Minibinder mutations against a Pseudomonadota lipoprotein

The target was a lipoprotein from Pseudomonadota, possibly a single domain of it.

Target sequence: MDQKNQLILLAEQATEDLFRWSRFVAHTEFLWQDITLVTDADAWQRQWFELEIVNGLALSEWEEDGRPNDWSARWREGYQQEAVELVNELLGLLGATTFQIH

Starting binder: SSFKDLSKDEREQKFLRYVLSNYADYLSDSQREAGRDFIERVRSSPDFDSLNAFEVYNEFKALLRRAAAQ

Predicted complex (target, then binder):
Amino acid sequence: MDQKNQLILLAEQATEDLFRWSRFVAHTEFLWQDITLVTDADAWQRQWFELEIVNGLALSEWEEDGRPNDWSARWREGYQQEAVELVNELLGLLGATTFQIH
Amino acid sequence: SSFKDLSKDEREQKFLRYVLSNYADYLSDSQREAGRDFIERVRSSPDFDSLNAFEVYNEFKALLRRAAAQ
């Protein structure tokens, strides 16, 4: 439960700009290895790939623009809406509860 | 160059071409060598435009991970 809530908070921040997005995408790549967090590893990996596509194409454009220090307007205009939709789909794959042995 | 105007397939193929063209910037020498061999095989494929981008990308990452462990 705490991990899920922390990830949701990170996801909300991740859609704010390209670099937070890149860090979030890297952070979430292998979370499927934890069965208590992700029960459908294949679904996680396929959805994660969609976030990585946004990351790669946005980074490619940012590089072509000369690697500006502030790219927030272009990120919001061109990528942010899709990023929000994709990360919400990813969060929907998180497990609801941690299994407890009594 | 507008992300919003691309179809899902177009985004996947553009992504794959970008990654395969620009992978070297952040890799070790052993990763760059292994990656180059893989890229040459993929780009030489007569059906490159119909390849599954998810599978190719995962295979590429697995190759680089193994090379990094060398």

All structures and outcomes here were predicted by computation and judged at the binding interface, rather than measured.

1. The predicted interface for Phe15Ala was far worse than that of the current lead, the starting design. Phe15, on the binder's first helix, had packed against target Phe49, Glu52, Ile53, Gly56 and Leu57. With alanine, the binder could not be placed reliably, probably because a methyl group left this largely nonpolar patch uncovered.

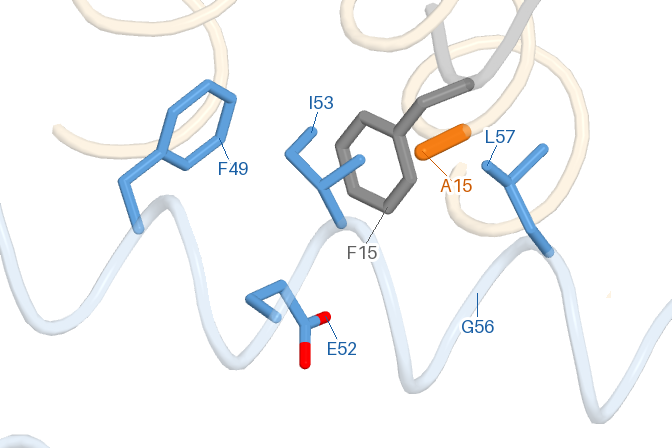
Phe15Ala, with the old side chain in gray, the new one in orange, and target Phe49, Glu52, Ile53, Gly56 and Leu57 in blue. The close-ups each come from a single predicted structure, whose polar contacts are dashed; the description keeps to bonds found in a majority of the models.

2. Ser50Leu seemed to enhance predicted affinity, and the variant became the current lead. Neither serine nor leucine at this binder loop position made a lasting contact with the target, and binder Tyr18 lost its packing against target Gly56. The contacts did not explain the gain.

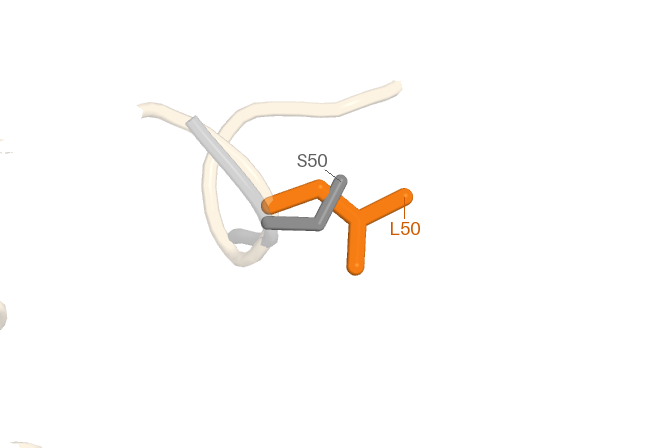
Ser50Leu, with no target residue near enough to be drawn.

3. When Phe15Ala was applied to the new lead, predicted binding went down sharply. The ring had rested against target Phe49, Glu52, Ile53 and Gly56, and without it there was again no dependable binding mode. Binder Leu50 evidently could not compensate.

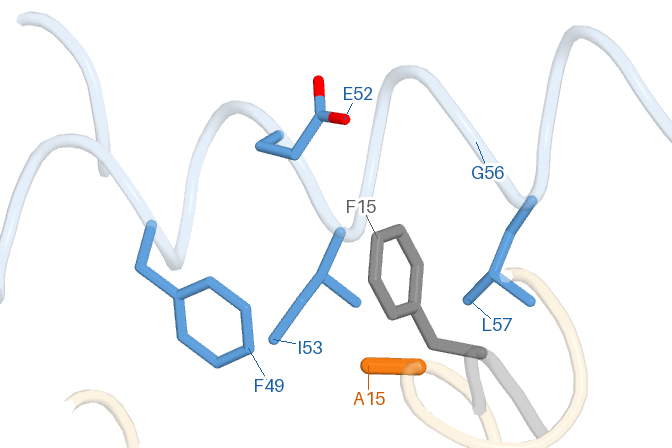
Phe15Ala beside target Phe49, Glu52, Ile53, Gly56 and Leu57.

4. The Phe54Gln variant was compared with the current lead, and its predicted binding was judged worse. On the binder's third helix, Phe54 had lain across target Gln45, Arg46 and Phe49. Glutamine kept the Phe49 contact and hydrogen-bonded to the Gln45 backbone, but lost Arg46. The polar bond apparently did not repay the loss of broad aromatic packing.

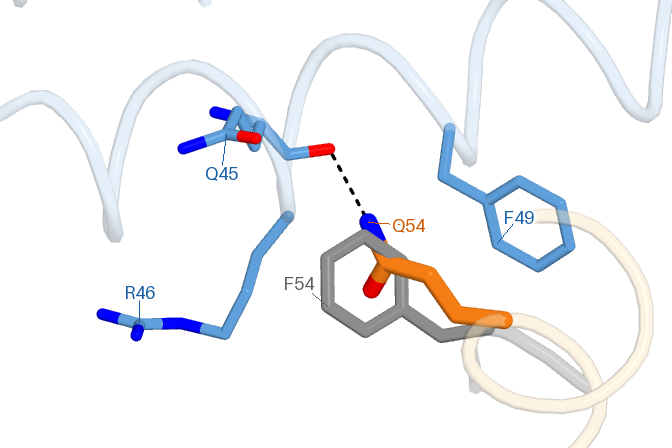
Phe54Gln beside target Gln45, Arg46 and Phe49.

5. The computed interface for Phe3Trp+Phe15Trp+Tyr57Ile was much poorer than the current lead's. In the binder's N-terminal loop, Trp3 gained a hydrogen bond to the backbone of target Gly78 but lost target Val54. Binder Trp15 kept the old packing and added hydrogen bonding to target Glu52. On the binder's third helix, Ile57 only grazed target Phe49, whereas tyrosine had covered Trp48, Phe49 and Glu52 and bonded to Glu52. The lost packing may have outweighed the new bonds, but no single mutation could be blamed.

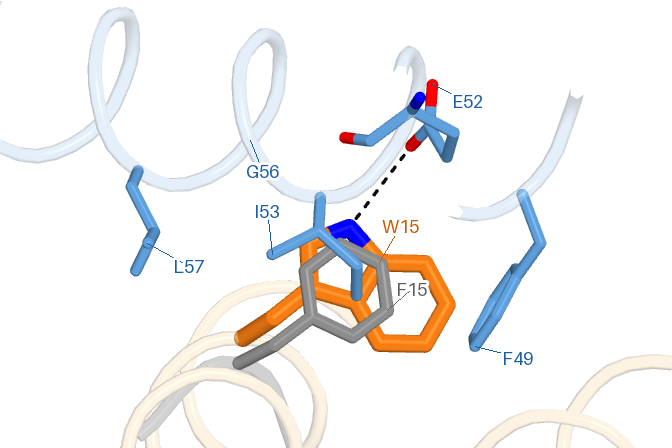
Phe15Trp beside target Phe49, Glu52, Ile53, Gly56 and Leu57.

6. Phe15Tyr+Tyr18Arg+Tyr57Val seemed to leave predicted affinity about intact, and the current lead was retained. Binder Tyr15 preserved the ring's packing and hydrogen-bonded to target Glu52. On the same helix, Tyr18 had simply leaned on target Ser60, while arginine bonded to Ser60 and the Gly56 backbone and formed a salt bridge with target Glu63. Binder Val57 kept only the contact with target Phe49. Gains on the first helix may have offset losses on the third.

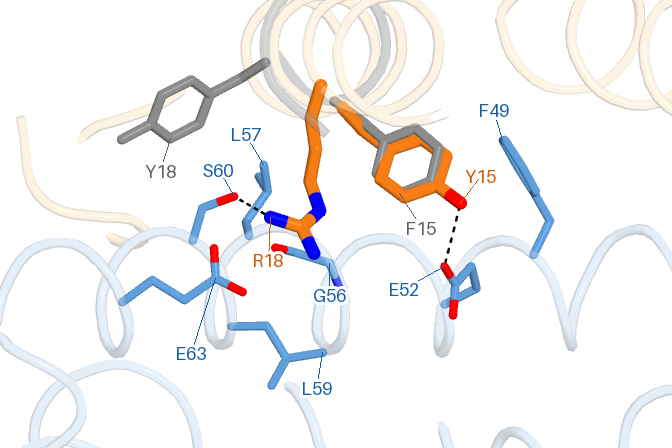
Phe15Tyr+Tyr18Arg with target residues including Phe49, Glu52, Gly56, Ser60 and Glu63.

7. With Phe15Leu in the binder, modelled binding fell steeply. Leucine still reached target Phe49, Glu52 and Ile53, but no longer Gly56. Hydrophobicity alone therefore seemed insufficient. Glycine leaves a helix's backbone exposed, and a flat ring probably covered that surface better than a shorter, branched side chain.

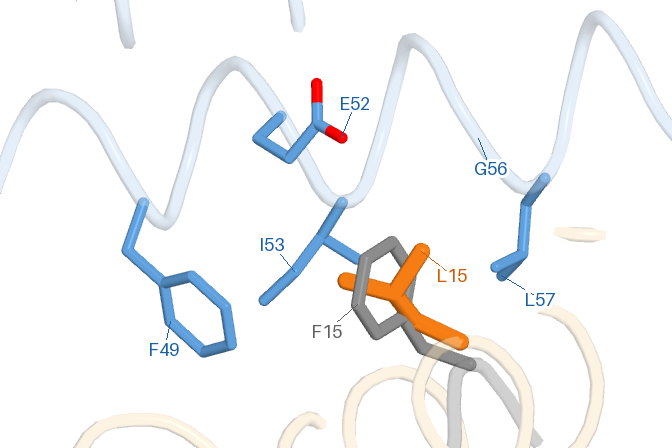
Phe15Leu beside target Phe49, Glu52, Ile53, Gly56 and Leu57.

8. Set against the current lead, Phe3His was judged far worse in predicted binding. Binder Phe3 had nestled against target Val54, Leu57, Tyr79 and Glu82. Histidine hydrogen-bonded to Glu82 and the Gly78 backbone but gave up Val54 and Leu57, and binder Tyr57 also lost its hold on target Glu52. The smaller, more polar ring seemed a poor match for the aliphatic side of this site.

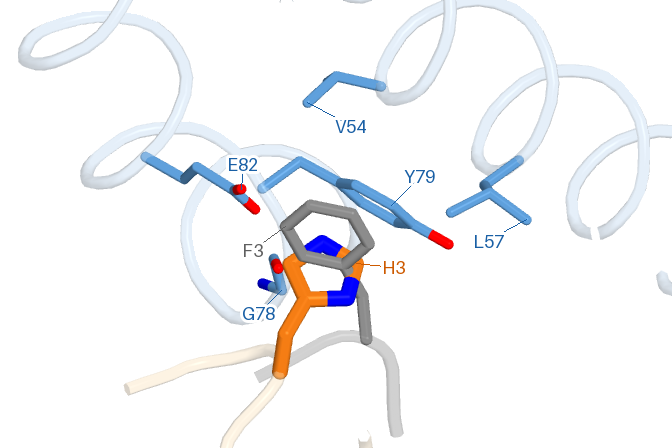
Phe3His beside target Val54, Leu57, Gly78, Tyr79 and Glu82.

9. The predicted interface for Phe3Tyr+Tyr18Asp+Phe54Pro fell far below the current lead's. No trustworthy bound arrangement emerged, so new contacts could not be assigned. Proline removed the ring that had covered target Gln45, Arg46 and Phe49 and may have distorted the binder's third helix. Aspartate may also have been repelled by the acidic surface around target Ser60.

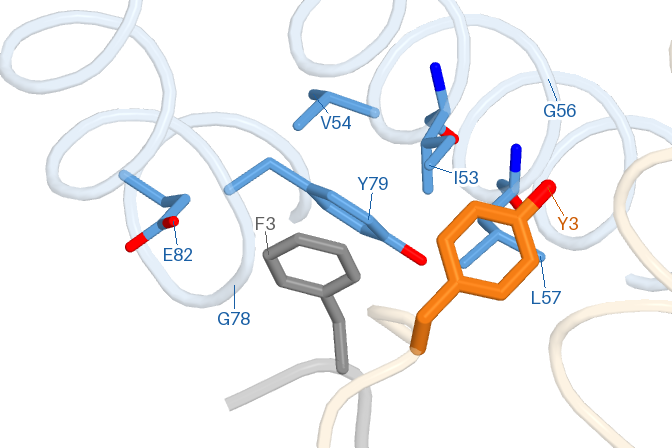
Phe3Tyr, laid onto the earlier design's pose, with target residues including Val54, Leu57, Tyr79 and Glu82.

10. Tyr18Gln+Val19Ala+Asn22Arg appeared to raise predicted affinity, and these first-helix mutations joined Ser50Leu in the current lead. Binder Gln18 hydrogen-bonded to target Ser60, where tyrosine had only packed. Alanine gave up valine's contact with target Gly56, and arginine exchanged asparagine's bond to Ser60 for a light touch on Gly56 and Ser60. Glutamine may have been a better partner for the serine hydroxyl, and arginine may have suited the acidic target, but their effects were not separated.

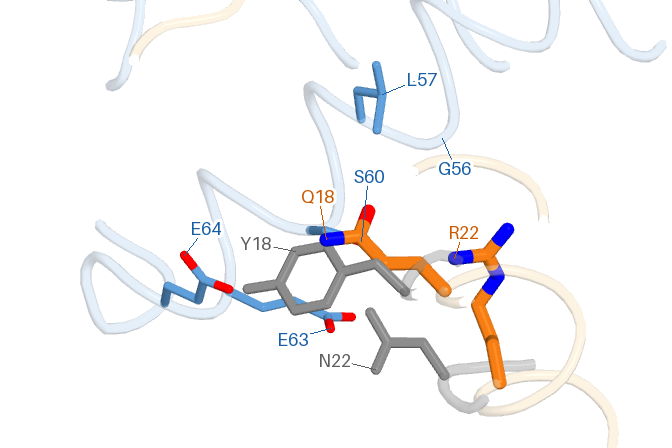
Tyr18Gln+Asn22Arg beside target Gly56, Leu57, Ser60, Glu63 and Glu64.

11. Once Phe3Tyr+Phe15Ala+Arg22Gln was introduced, expected binding dropped heavily. The binder had no well-defined position on the target. Loss of the Phe15 ring from the patch around target Ile53 was the likeliest cause, since Phe15Ala alone had done the same in earlier leads.

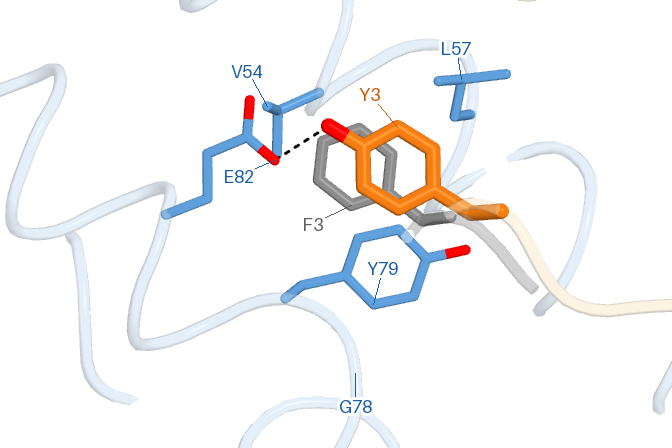
Phe3Tyr beside target Val54, Leu57, Gly78, Tyr79 and Glu82.

12. The Ser2Arg+Phe3Tyr+Leu51Asp variant was rated far below the current lead in predicted binding. All three positions lay in binder loops. Arg2 formed a salt bridge with target Glu64, where serine had only brushed target Arg74, and Tyr3 kept the old packing. Asp51 paired with target Arg46, where leucine had had no stable contact. These contacts did not account for the loss, and new salt bridges were clearly no guarantee of improvement.

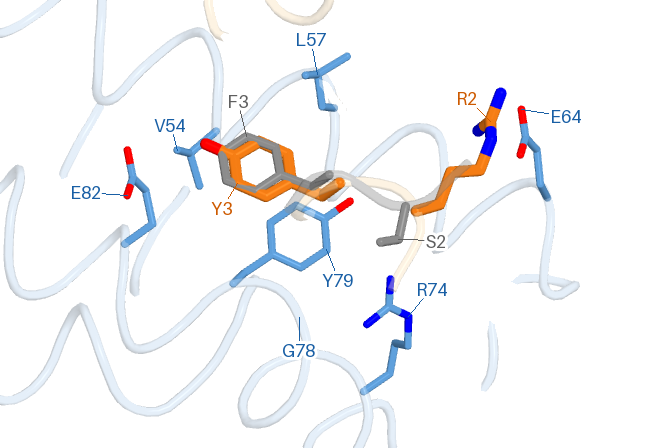
Ser2Arg+Phe3Tyr with target residues including Val54, Leu57, Glu64, Arg74 and Glu82.

13. The predicted interface for Phe3Tyr alone was roughly equal to that of the current lead, which stayed in place. Tyrosine retained the packing against target Val54, Leu57, Tyr79 and Glu82 and added a hydrogen bond to Glu82, to no evident benefit. This tolerance suggested that the losses in trials 9, 11 and 12 arose from the accompanying mutations or from the combinations.

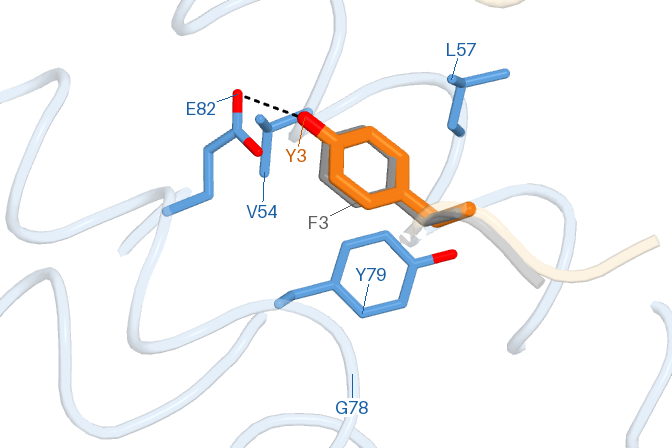
Phe3Tyr among target Val54, Leu57, Gly78, Tyr79 and Glu82.

14. Phe15Ala seemed to diminish the current lead's predicted affinity greatly. With the ring gone from target Phe49, Glu52, Ile53, Gly56 and Leu57, no convincing complex was obtained. The changes at binder positions 18, 19 and 22 had apparently not relieved the dependence on this anchor.

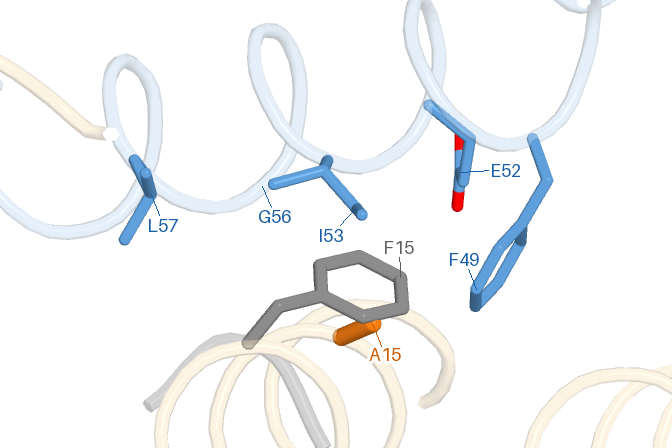
Phe15Ala facing target Phe49, Glu52, Ile53, Gly56 and Leu57.

15. When Ala34Gln was applied, computed binding went down by a wide margin. Neither residue at this position on the binder's second helix touched the target consistently, although binder Leu50 newly packed against target Phe49 and Glu50. The contacts left the loss unexplained. One possibility was that the larger side chain disturbed the binder's own fold.

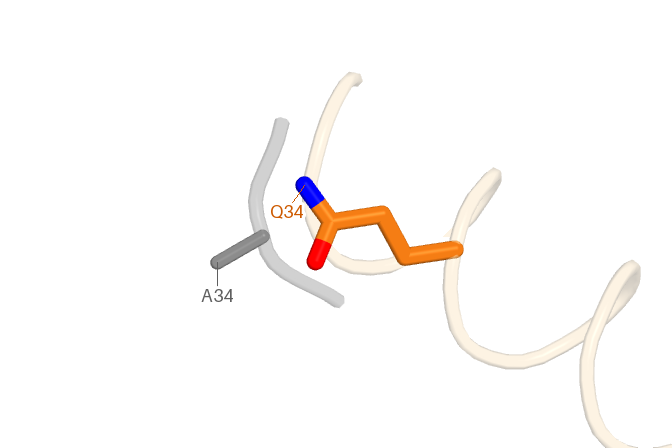
Ala34Gln, with the old binder laid onto the new pose and no target residue close enough to show.

16. Phe3Tyr+Arg22Gln+Gly35Val was weighed against the current lead, and its modelled binding was judged worse. Binder Tyr3 kept the ring's packing, Gln22 lost arginine's faint contact with target Gly56 and Ser60, and binder Glu12 gained packing against target Ile53. Position 35, on the binder's second helix, had no persistent target contact before or after. As Phe3Tyr alone was tolerated, the lost charge or crowding by valine may have been responsible.

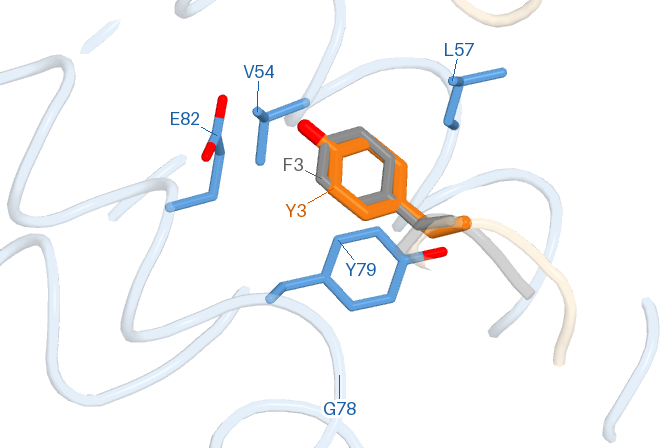
Phe3Tyr near target Val54, Leu57, Gly78, Tyr79 and Glu82.

17. The modelled interface for Phe3His+Glu12Pro+Phe15Trp was far worse than the current lead's, and the binder's placement was uncertain. Replacing binder Glu12 removed a like charge near target Glu50, but put a proline, which cannot donate a backbone hydrogen bond, into the first helix. Phe3His had already been costly alone, and the bulkier Trp15 was never tested by itself, so the blame could not be divided.

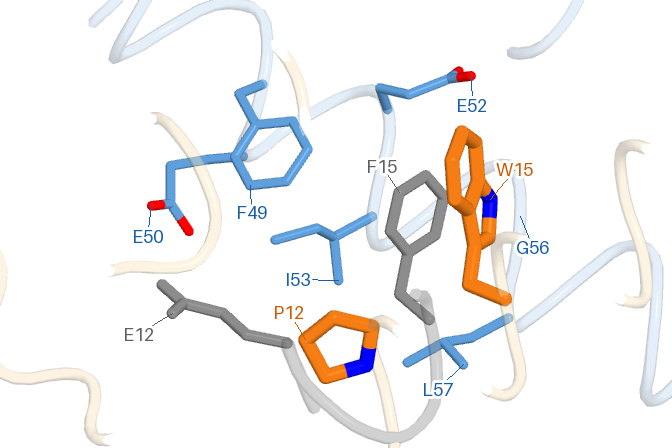
Glu12Pro+Phe15Trp, laid onto the earlier design's pose, with target residues including Phe49, Glu50, Glu52 and Ile53.

18. Arg11Pro appeared to weaken predicted affinity severely. Arg11, on the binder's first helix, had packed against target Leu57 and formed a salt bridge with target Glu82. The variant had no reliable bound position. Proline could not supply that salt bridge and probably also disrupted the helix one turn before binder Phe15.

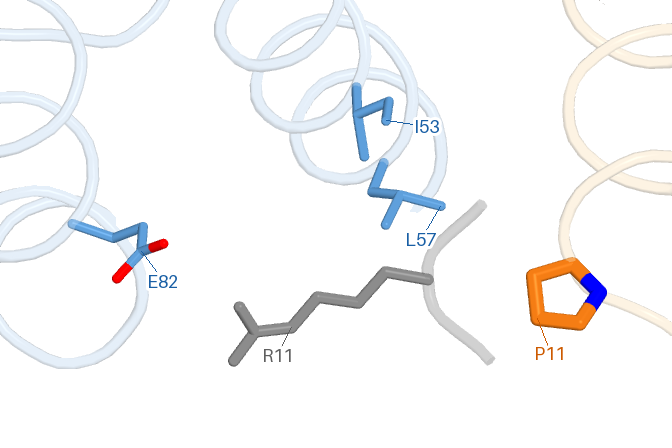
Arg11Pro, laid onto the earlier design's pose, beside target Ile53, Leu57 and Glu82.

The best design overall came from trial 10. It carried Tyr18Gln+Val19Ala+Asn22Arg+Ser50Leu, had a confidently modelled interface and was predicted to bind better than the starting design.

Final binder: SSFKDLSKDEREQKFLRQALSRYADYLSDSQREAGRDFIERVRSSPDFDLLNAFEVYNEFKALLRRAAAQ

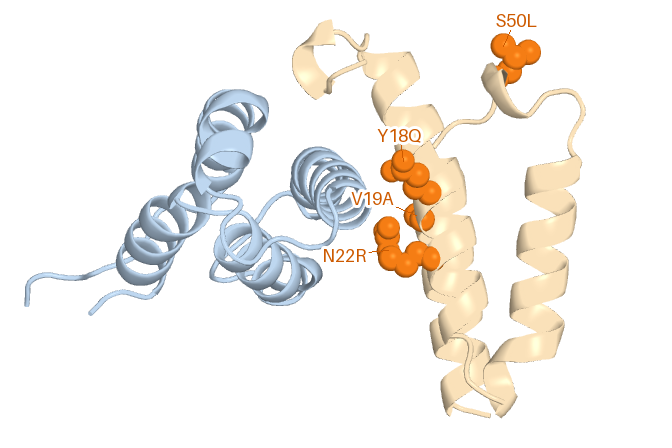
The final complex, with the target in pale blue, the binder in pale orange and the side chains that differ from the start as orange spheres.

The predictions favored a binder that laid aromatic rings along the target's helical surface. Binder position 15 needed to cover target Phe49, Glu52, Ile53 and Gly56. Phenylalanine served, alanine and leucine fared far worse, and tyrosine appeared only in a neutral combination. Binder position 3 favored phenylalanine or tyrosine, both of which reached target Val54 and Leu57. At binder position 54, phenylalanine was preferred to glutamine. Binder Tyr57 engaged target Phe49 and Glu52, though its contribution was never isolated.

Around these rings, the favored design held salt bridges from binder Lys8, Arg11 and Lys61 to target Glu50, Glu82 and Glu29, respectively, and a hydrogen bond from binder Gln18 to target Ser60. Binder Gln18, Ala19 and Arg22 were supported only as a set, while Leu50 helped for no visible reason. The predictions argued against trading ring packing for hydrogen bonds, placing proline in the interface helices, and putting glutamine at binder position 34, even though that position did not contact the target.